# Fitting a minibinder to PAI 1

A surface that mixes aromatic and aliphatic side chains with polar groups poses a chemical problem: a binder must cover the nonpolar atoms without leaving buried polar ones unpaired. Such a surface occurs on protease synthase and sporulation negative regulatory protein PAI 1, from Bacillota.

Target sequence: MMQEGMEIIPVKEEEIPVLAKLAAEIWREHYTPLLGPAQVAYMVDKFQSEAAIRRQLEQEHYRYYFFRCEGENAGFTGIQPTDGGQKLYLSKLYVARRFRGRGAARQGLEFLMDLCRREGYRAIWLTVNKHNSGSVAAYERLGMTRVRSQVAGIGGGFVMDDYVYEIEVPAENPAAGPA

Starting 74-residue minibinder: MRRRFSREERREYRREFRELRRLAREFVRNPTPETMRRFREKNREVFERWKGDDPEVIRLFMEVIRILMGYFLR

This is the structural model for those sequences.
Amino acid sequence: MMQEGMEIIPVKEEEIPVLAKLAAEIWREHYTPLLGPAQVAYMVDKFQSEAAIRRQLEQEHYRYYFFRCEGENAGFTGIQPTDGGQKLYLSKLYVARRFRGRGAARQGLEFLMDLCRREGYRAIWLTVNKHNSGSVAAYERLGMTRVRSQVAGIGGGFVMDDYVYEIEVPAENPAAGPA
Amino acid sequence: MRRRFSREERREYRREFRELRRLAREFVRNPTPETMRRFREKNREVFERWKGDDPEVIRLFMEVIRILMGYFLR
Repeated sequence: MMQEGMEIIPVKEEEIPVLAKLAAEIWREHYTPLLGPAQVAYMVDKFQSEAAIRRQLEQEHYRYYFFRCEGENAGFTGIQPTDGGQKLYLSKLYVARRFRGRGAARQGLEFLMDLCRREGYRAIWLTVNKHNSGSVAAYERLGMTRVRSQVAGIGGGFVMDDYVYEIEVPAENPAAGPA
Repeated sequence: MRRRFSREERREYRREFRELRRLAREFVRNPTPETMRRFREKNREVFERWKGDDPEVIRLFMEVIRILMGYFLR
């Protein structure tokens, strides 16, 4: 898996400043045209700063990984245990624009499935807006399945429509049986 | 903990965030200069008025971000 020029590596505590810088760079690239620089700075401070990342790790049980490609940090993913520790929520998956198209989403998901097998999580899940057909198609190609739709009336005839996608991770060979 | 929002203020920003999410969805569904402009203008108003350290407001801005992710994952 790692021989294809990409490694997926846990973010160490001393690397939190590196993660925060990478996150800020990717967010500025993605969101400044829509939100403006002041709002991006605000969101980075609240969600992706060193302090925010430390809170997520310590208080919200986040785990972060770099996608590292040819010696550079090309992106990152953030995950969180949910459902009483039975499933992993895939909260964040970001790849810098210059590294897109190299299969990072598939390799990231395969890595997380292996992590689930090692640590006993039964599934990985995420949400996606139903009108985001590119992401829906990508997740289905990765083997995720739609397990429910969420439609929420939000007043004035407006709705919020999301799909919940999930991929089950079967336990390792059951020859020994559960203890 | 600089500012605590009153019940009335919370109803007000929740209403404004509903409109903002609607405009974000319109932009993602049909990304034109006009849908982008409408989203950007409302987003600026909401951001300037309600930005701060309130956890709910921060989460509401994150909900807008999740909608916009659809545009970048096309």

All structures and outcomes here come from computation rather than experiment. Each mutant carries one mutation in the binder and is compared with the parent sequence, the best design up to that point.

## Along the target's helices from L34 to Y42

The predicted interface after V57I is plausibly as stable as before. Valine and isoleucine at this helix 3 position both merely graze target Y42, so the added carbon apparently finds little to cover. The parent sequence stands.

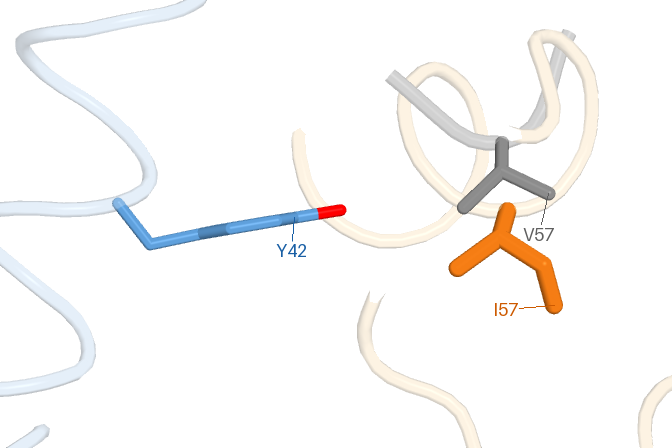
V57I beside target Y42, with the old side chain gray, the new one orange and target residues blue. In every panel, a dashed line is a polar contact in that particular model; the text counts only contacts that most of the models share.

Taken on its own, F39Q appears binding-neutral in the model and is not kept. The helix 2 phenylalanine rests against target L34 and L35, whereas glutamine hydrogen-bonds to the L34 backbone. Binder I65 also gains target M43, and binder L68 gains target L35. These additions may offset the missing ring.

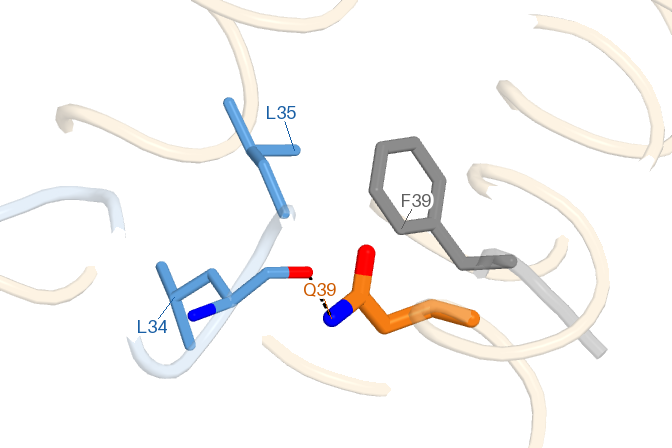
F39Q with target L34 and L35.

F47L is predicted to be a setback. On helix 2, phenylalanine spans target A38, Q39 and Y42, but leucine misses A38, and the binder shifts. New contacts from binder R25 to target H131 and from binder I65 to target L35 and M43 apparently do not compensate.

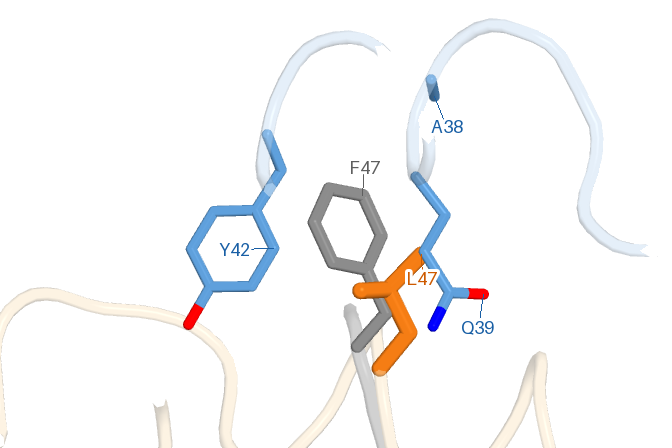
F47L with target A38, Q39 and Y42.

F47M, by calculation, probably gives a worse binder. Methionine likewise retains target Q39 and Y42 and loses A38. Since both replacements are hydrophobic, the broad, flat shape of the ring seems to matter, and F47 stays.

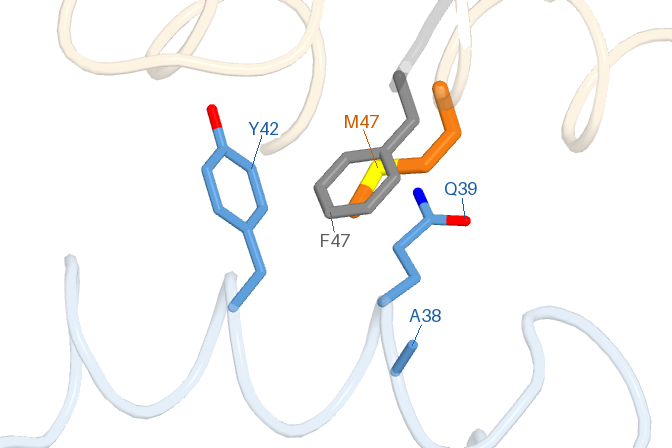
F47M with target A38, Q39 and Y42.

Checked in silico, F39M looks like a wash. Methionine keeps target L34 but gives up L35, which binder L68 picks up. Binder R25 and E63 also meet target H131 and M160, respectively. Position 39 seems tolerant, perhaps because L68 can fill in, and the parent sequence is unchanged.

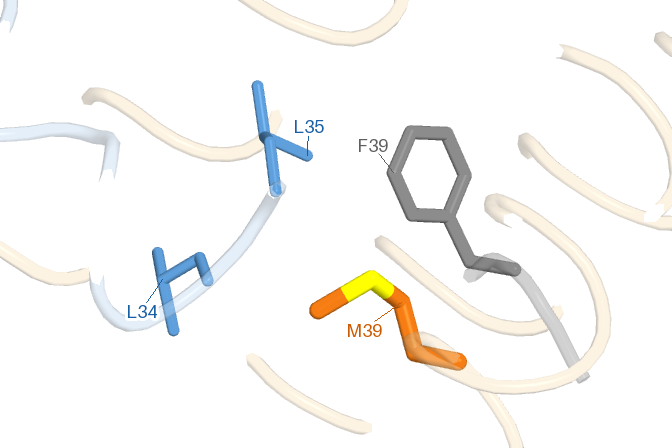
F39M with target L34 and L35.

## Facing the target's strands

After R66N, the modelled interface is plausibly as stable as before. The helix 3 arginine only brushes target T127, and the shorter asparagine has no lasting partner. Binder K51 also leaves target Y42. Neither contact seems to contribute much here, and the mutation is set aside.

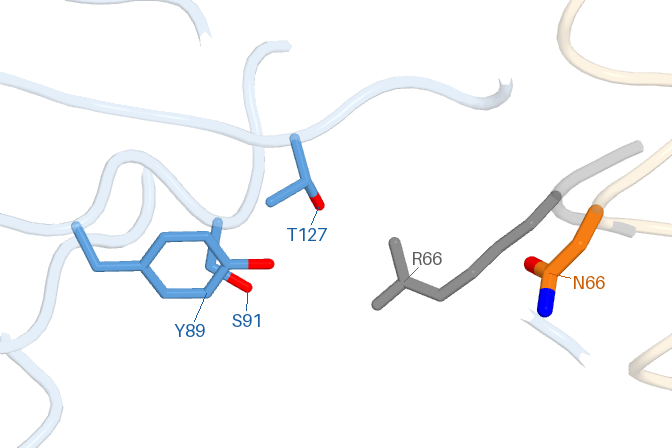
R66N with target Y89, S91 and T127.

By itself, R18A appears neutral for predicted binding and is not adopted. Arginine on helix 1 lies against target I154, while alanine only skims target F158. A new contact between binder R25 and target H131 may balance the loss.

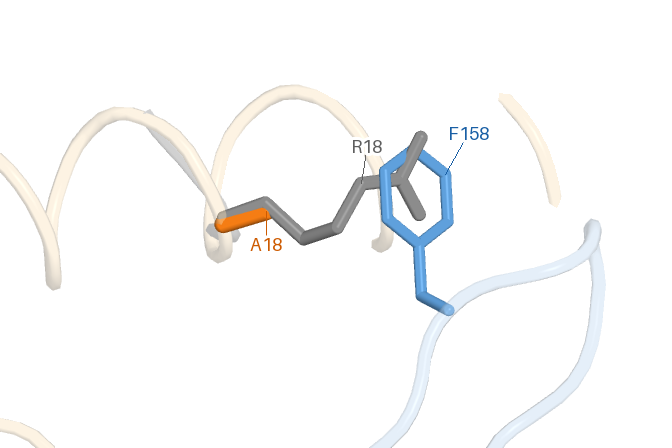
R18A near target F158, with the old binder superimposed on the new pose.

## Around target Y42 and K46

G52P is likely a wash, according to the calculation. The loop glycine hydrogen-bonds through its backbone to target Y42, which proline scarcely reaches. Binder K51 and F61 lose Y42 too. In possible compensation, binder R25 meets target H131, binder R40 meets target P33, and the backbone of binder I67 hydrogen-bonds to target N132. Glycine is retained.

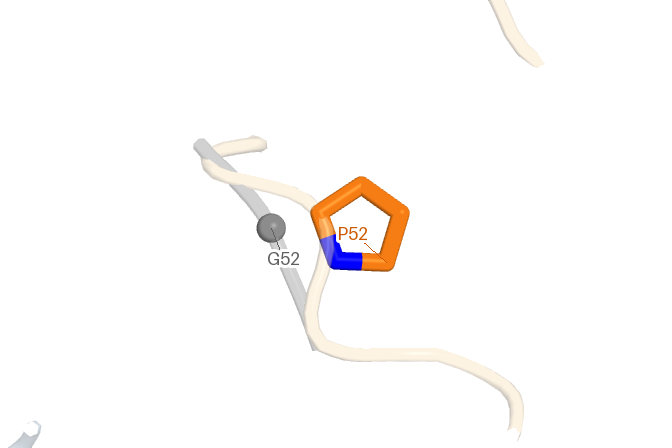
G52P, with the old binder superimposed on the new pose.

The prediction for I58L is probably a better binder. On helix 3, isoleucine contacts target K46, whereas leucine also reaches target Y42 and F47. The two side chains are isomers, so the likely explanation is shape: branching farther from the backbone brings the methyl groups toward the aromatic residues. This mutant becomes the parent sequence.

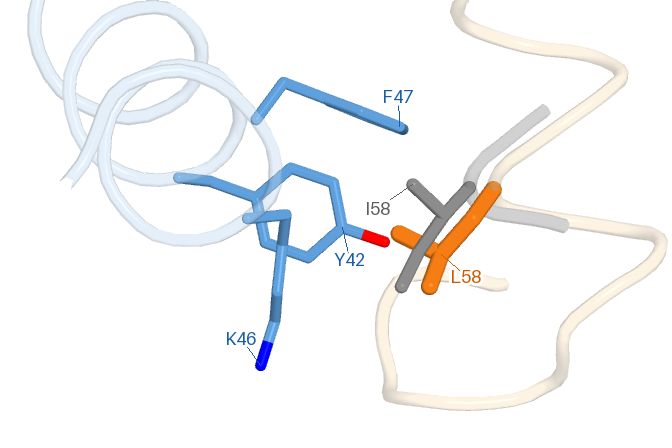
I58L with target Y42, K46 and F47.

## The binder's tail and helix 3

With R74F, the computed interface is plausibly no more or less stable. The terminal arginine grazes target S135, while phenylalanine settles against target A105, A138 and Y139, and the backbone of binder F72 gains a hydrogen bond to target H30. The contacts do not explain why this brings no benefit. R74 stays.

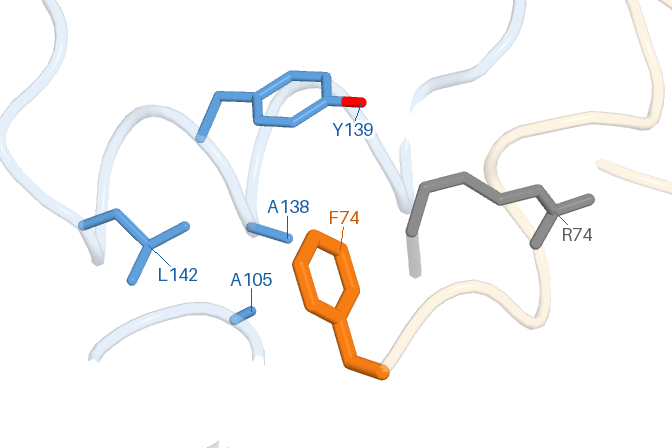
R74F with target A105, A138, Y139 and L142, the old binder superimposed on the new pose.

In isolation, Y71L appears to leave predicted binding unchanged. The tail tyrosine lightly touches target N132, and leucine is just as marginal against target L34. Neither seems to support the interface much, and the mutation is not carried forward.

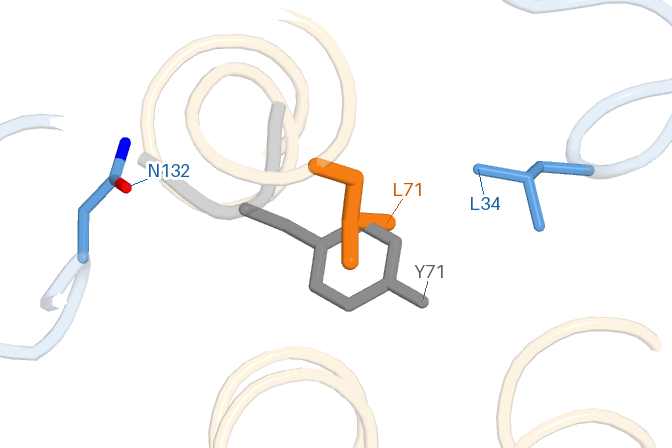
Y71L with target L34 and N132.

E63A is computed to be a likely improvement. Glutamate on helix 3 sits at the edge of target M160, and alanine only brushes target I154 and M160. Elsewhere, binder F17 now lies against target F158, and binder R21 hydrogen-bonds to the backbone of target V159. Removing a carboxylate beside this nonpolar patch may let helix 1 settle onto the strand. The parent sequence now carries I58L/E63A.

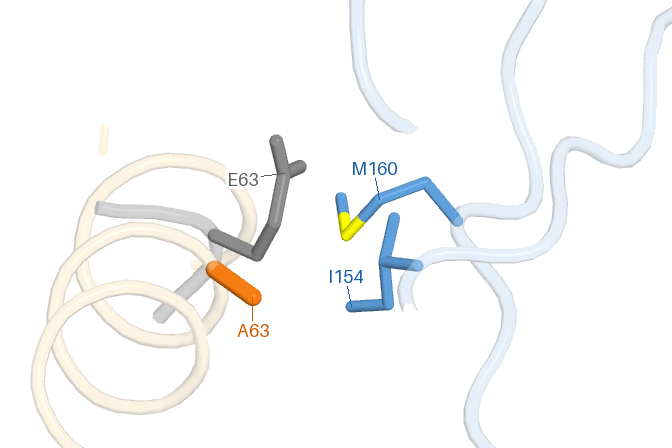
E63A with target I154 and M160.

Modelling marks G70P as probably a worse binder. The backbone of this tail glycine hydrogen-bonds to target S135, while proline only skims target N132 and S135. The contacts just gained by binder F17 and R21 vanish, as does a hydrogen bond from binder R59 to the backbone of target I154. Proline may forbid a conformation that seats the binder, and G70 is kept.

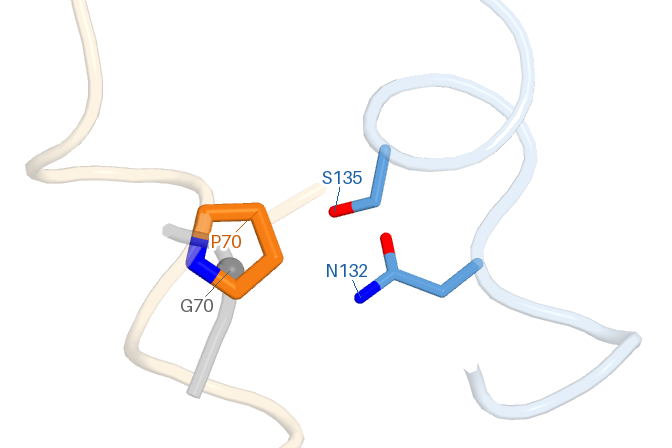
G70P with target N132 and S135.

## Around target Y31, L35 and Q39

Examined in silico, N43V looks like a large downgrade. The helix 2 asparagine hydrogen-bonds to target Q39, whereas valine, whose side chain cannot, leans on target L35. Binder L68 gains target Y31, and binder M36 loses target P33. The cost plausibly comes from depriving target Q39 of its polar partner, and the mutation is discarded.

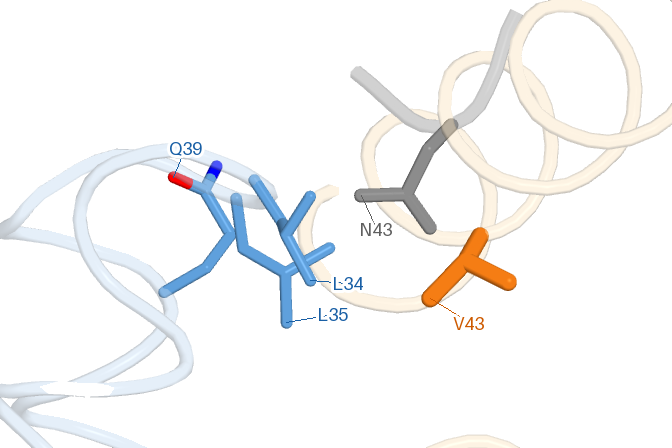
N43V with target L34, L35 and Q39.

The predicted interface after I65M is plausibly as stable as that of the parent sequence. Isoleucine on helix 3 contacts target W27 and Y31. Methionine keeps both, adds target L35 and M43, and hydrogen-bonds through its backbone to Y31. The cost of ordering a more flexible side chain may cancel these gains, and I65 remains.

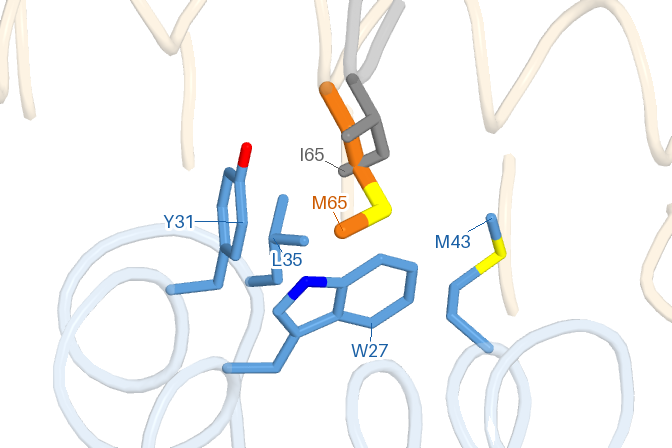
I65M with target W27, Y31, L35 and M43.

Taken alone, M69P appears to favor binding in the model. The tail methionine makes only glancing contact with target Y31, Y94 and N132, as proline does with Y31 and N132. Binder M36 loses target P33, and binder F39 loses target L34, so the contacts do not explain the gain. Proline may restrain the tail in a suitable shape. The mutation is kept.

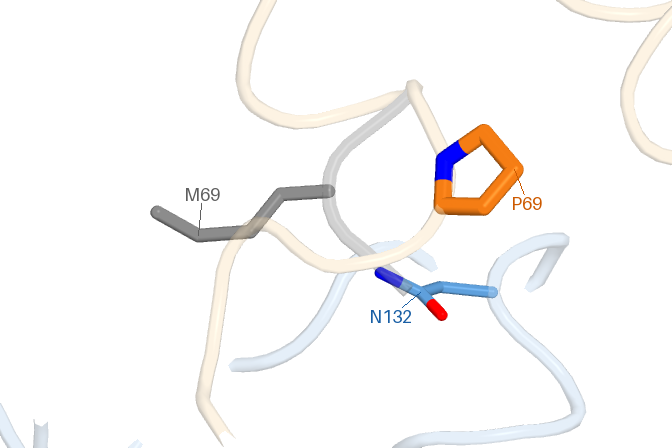
M69P near target N132, with the old binder superimposed on the new pose.

## The whole interface

The best design carries I58L/E63A/M69P and is predicted to be a far better binder than the starting design.

Final sequence: MRRRFSREERREYRREFRELRRLAREFVRNPTPETMRRFREKNREVFERWKGDDPEVLRLFMAVIRILPGYFLR

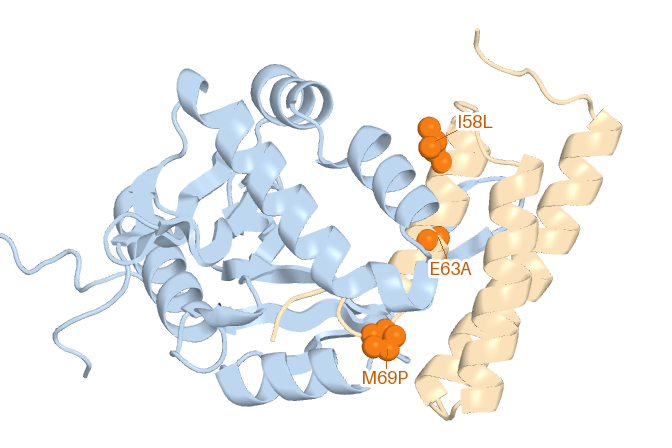
The final complex, with the target pale blue, the binder pale orange and the side chains changed by I58L/E63A/M69P as orange spheres.

The predictions favor a nonpolar face shaped to the target's helices. Binder F47 supplies a ring across target A38, Q39 and Y42, and binder L58 fits against target Y42, K46 and F47. Binder F61 and M62, both untested, extend this face, along with isoleucine or methionine at 65. Beside it, binder N43 provides a polar partner for target Q39.

Toward the strands, the predictions favor a small, uncharged residue at binder position 63, with helix 1 lying on target F158. In the final model, binder R66 also forms a salt bridge with target D162, so its earlier tolerance may no longer hold. In the tail, proline is preferred at 69 and glycine at 70.

Extra contacts at binder positions 65 and 74 bring no predicted benefit. The substitutions to avoid are leucine or methionine at 47, proline at 70 and, above all, valine in place of the hydrogen-bonding asparagine at 43.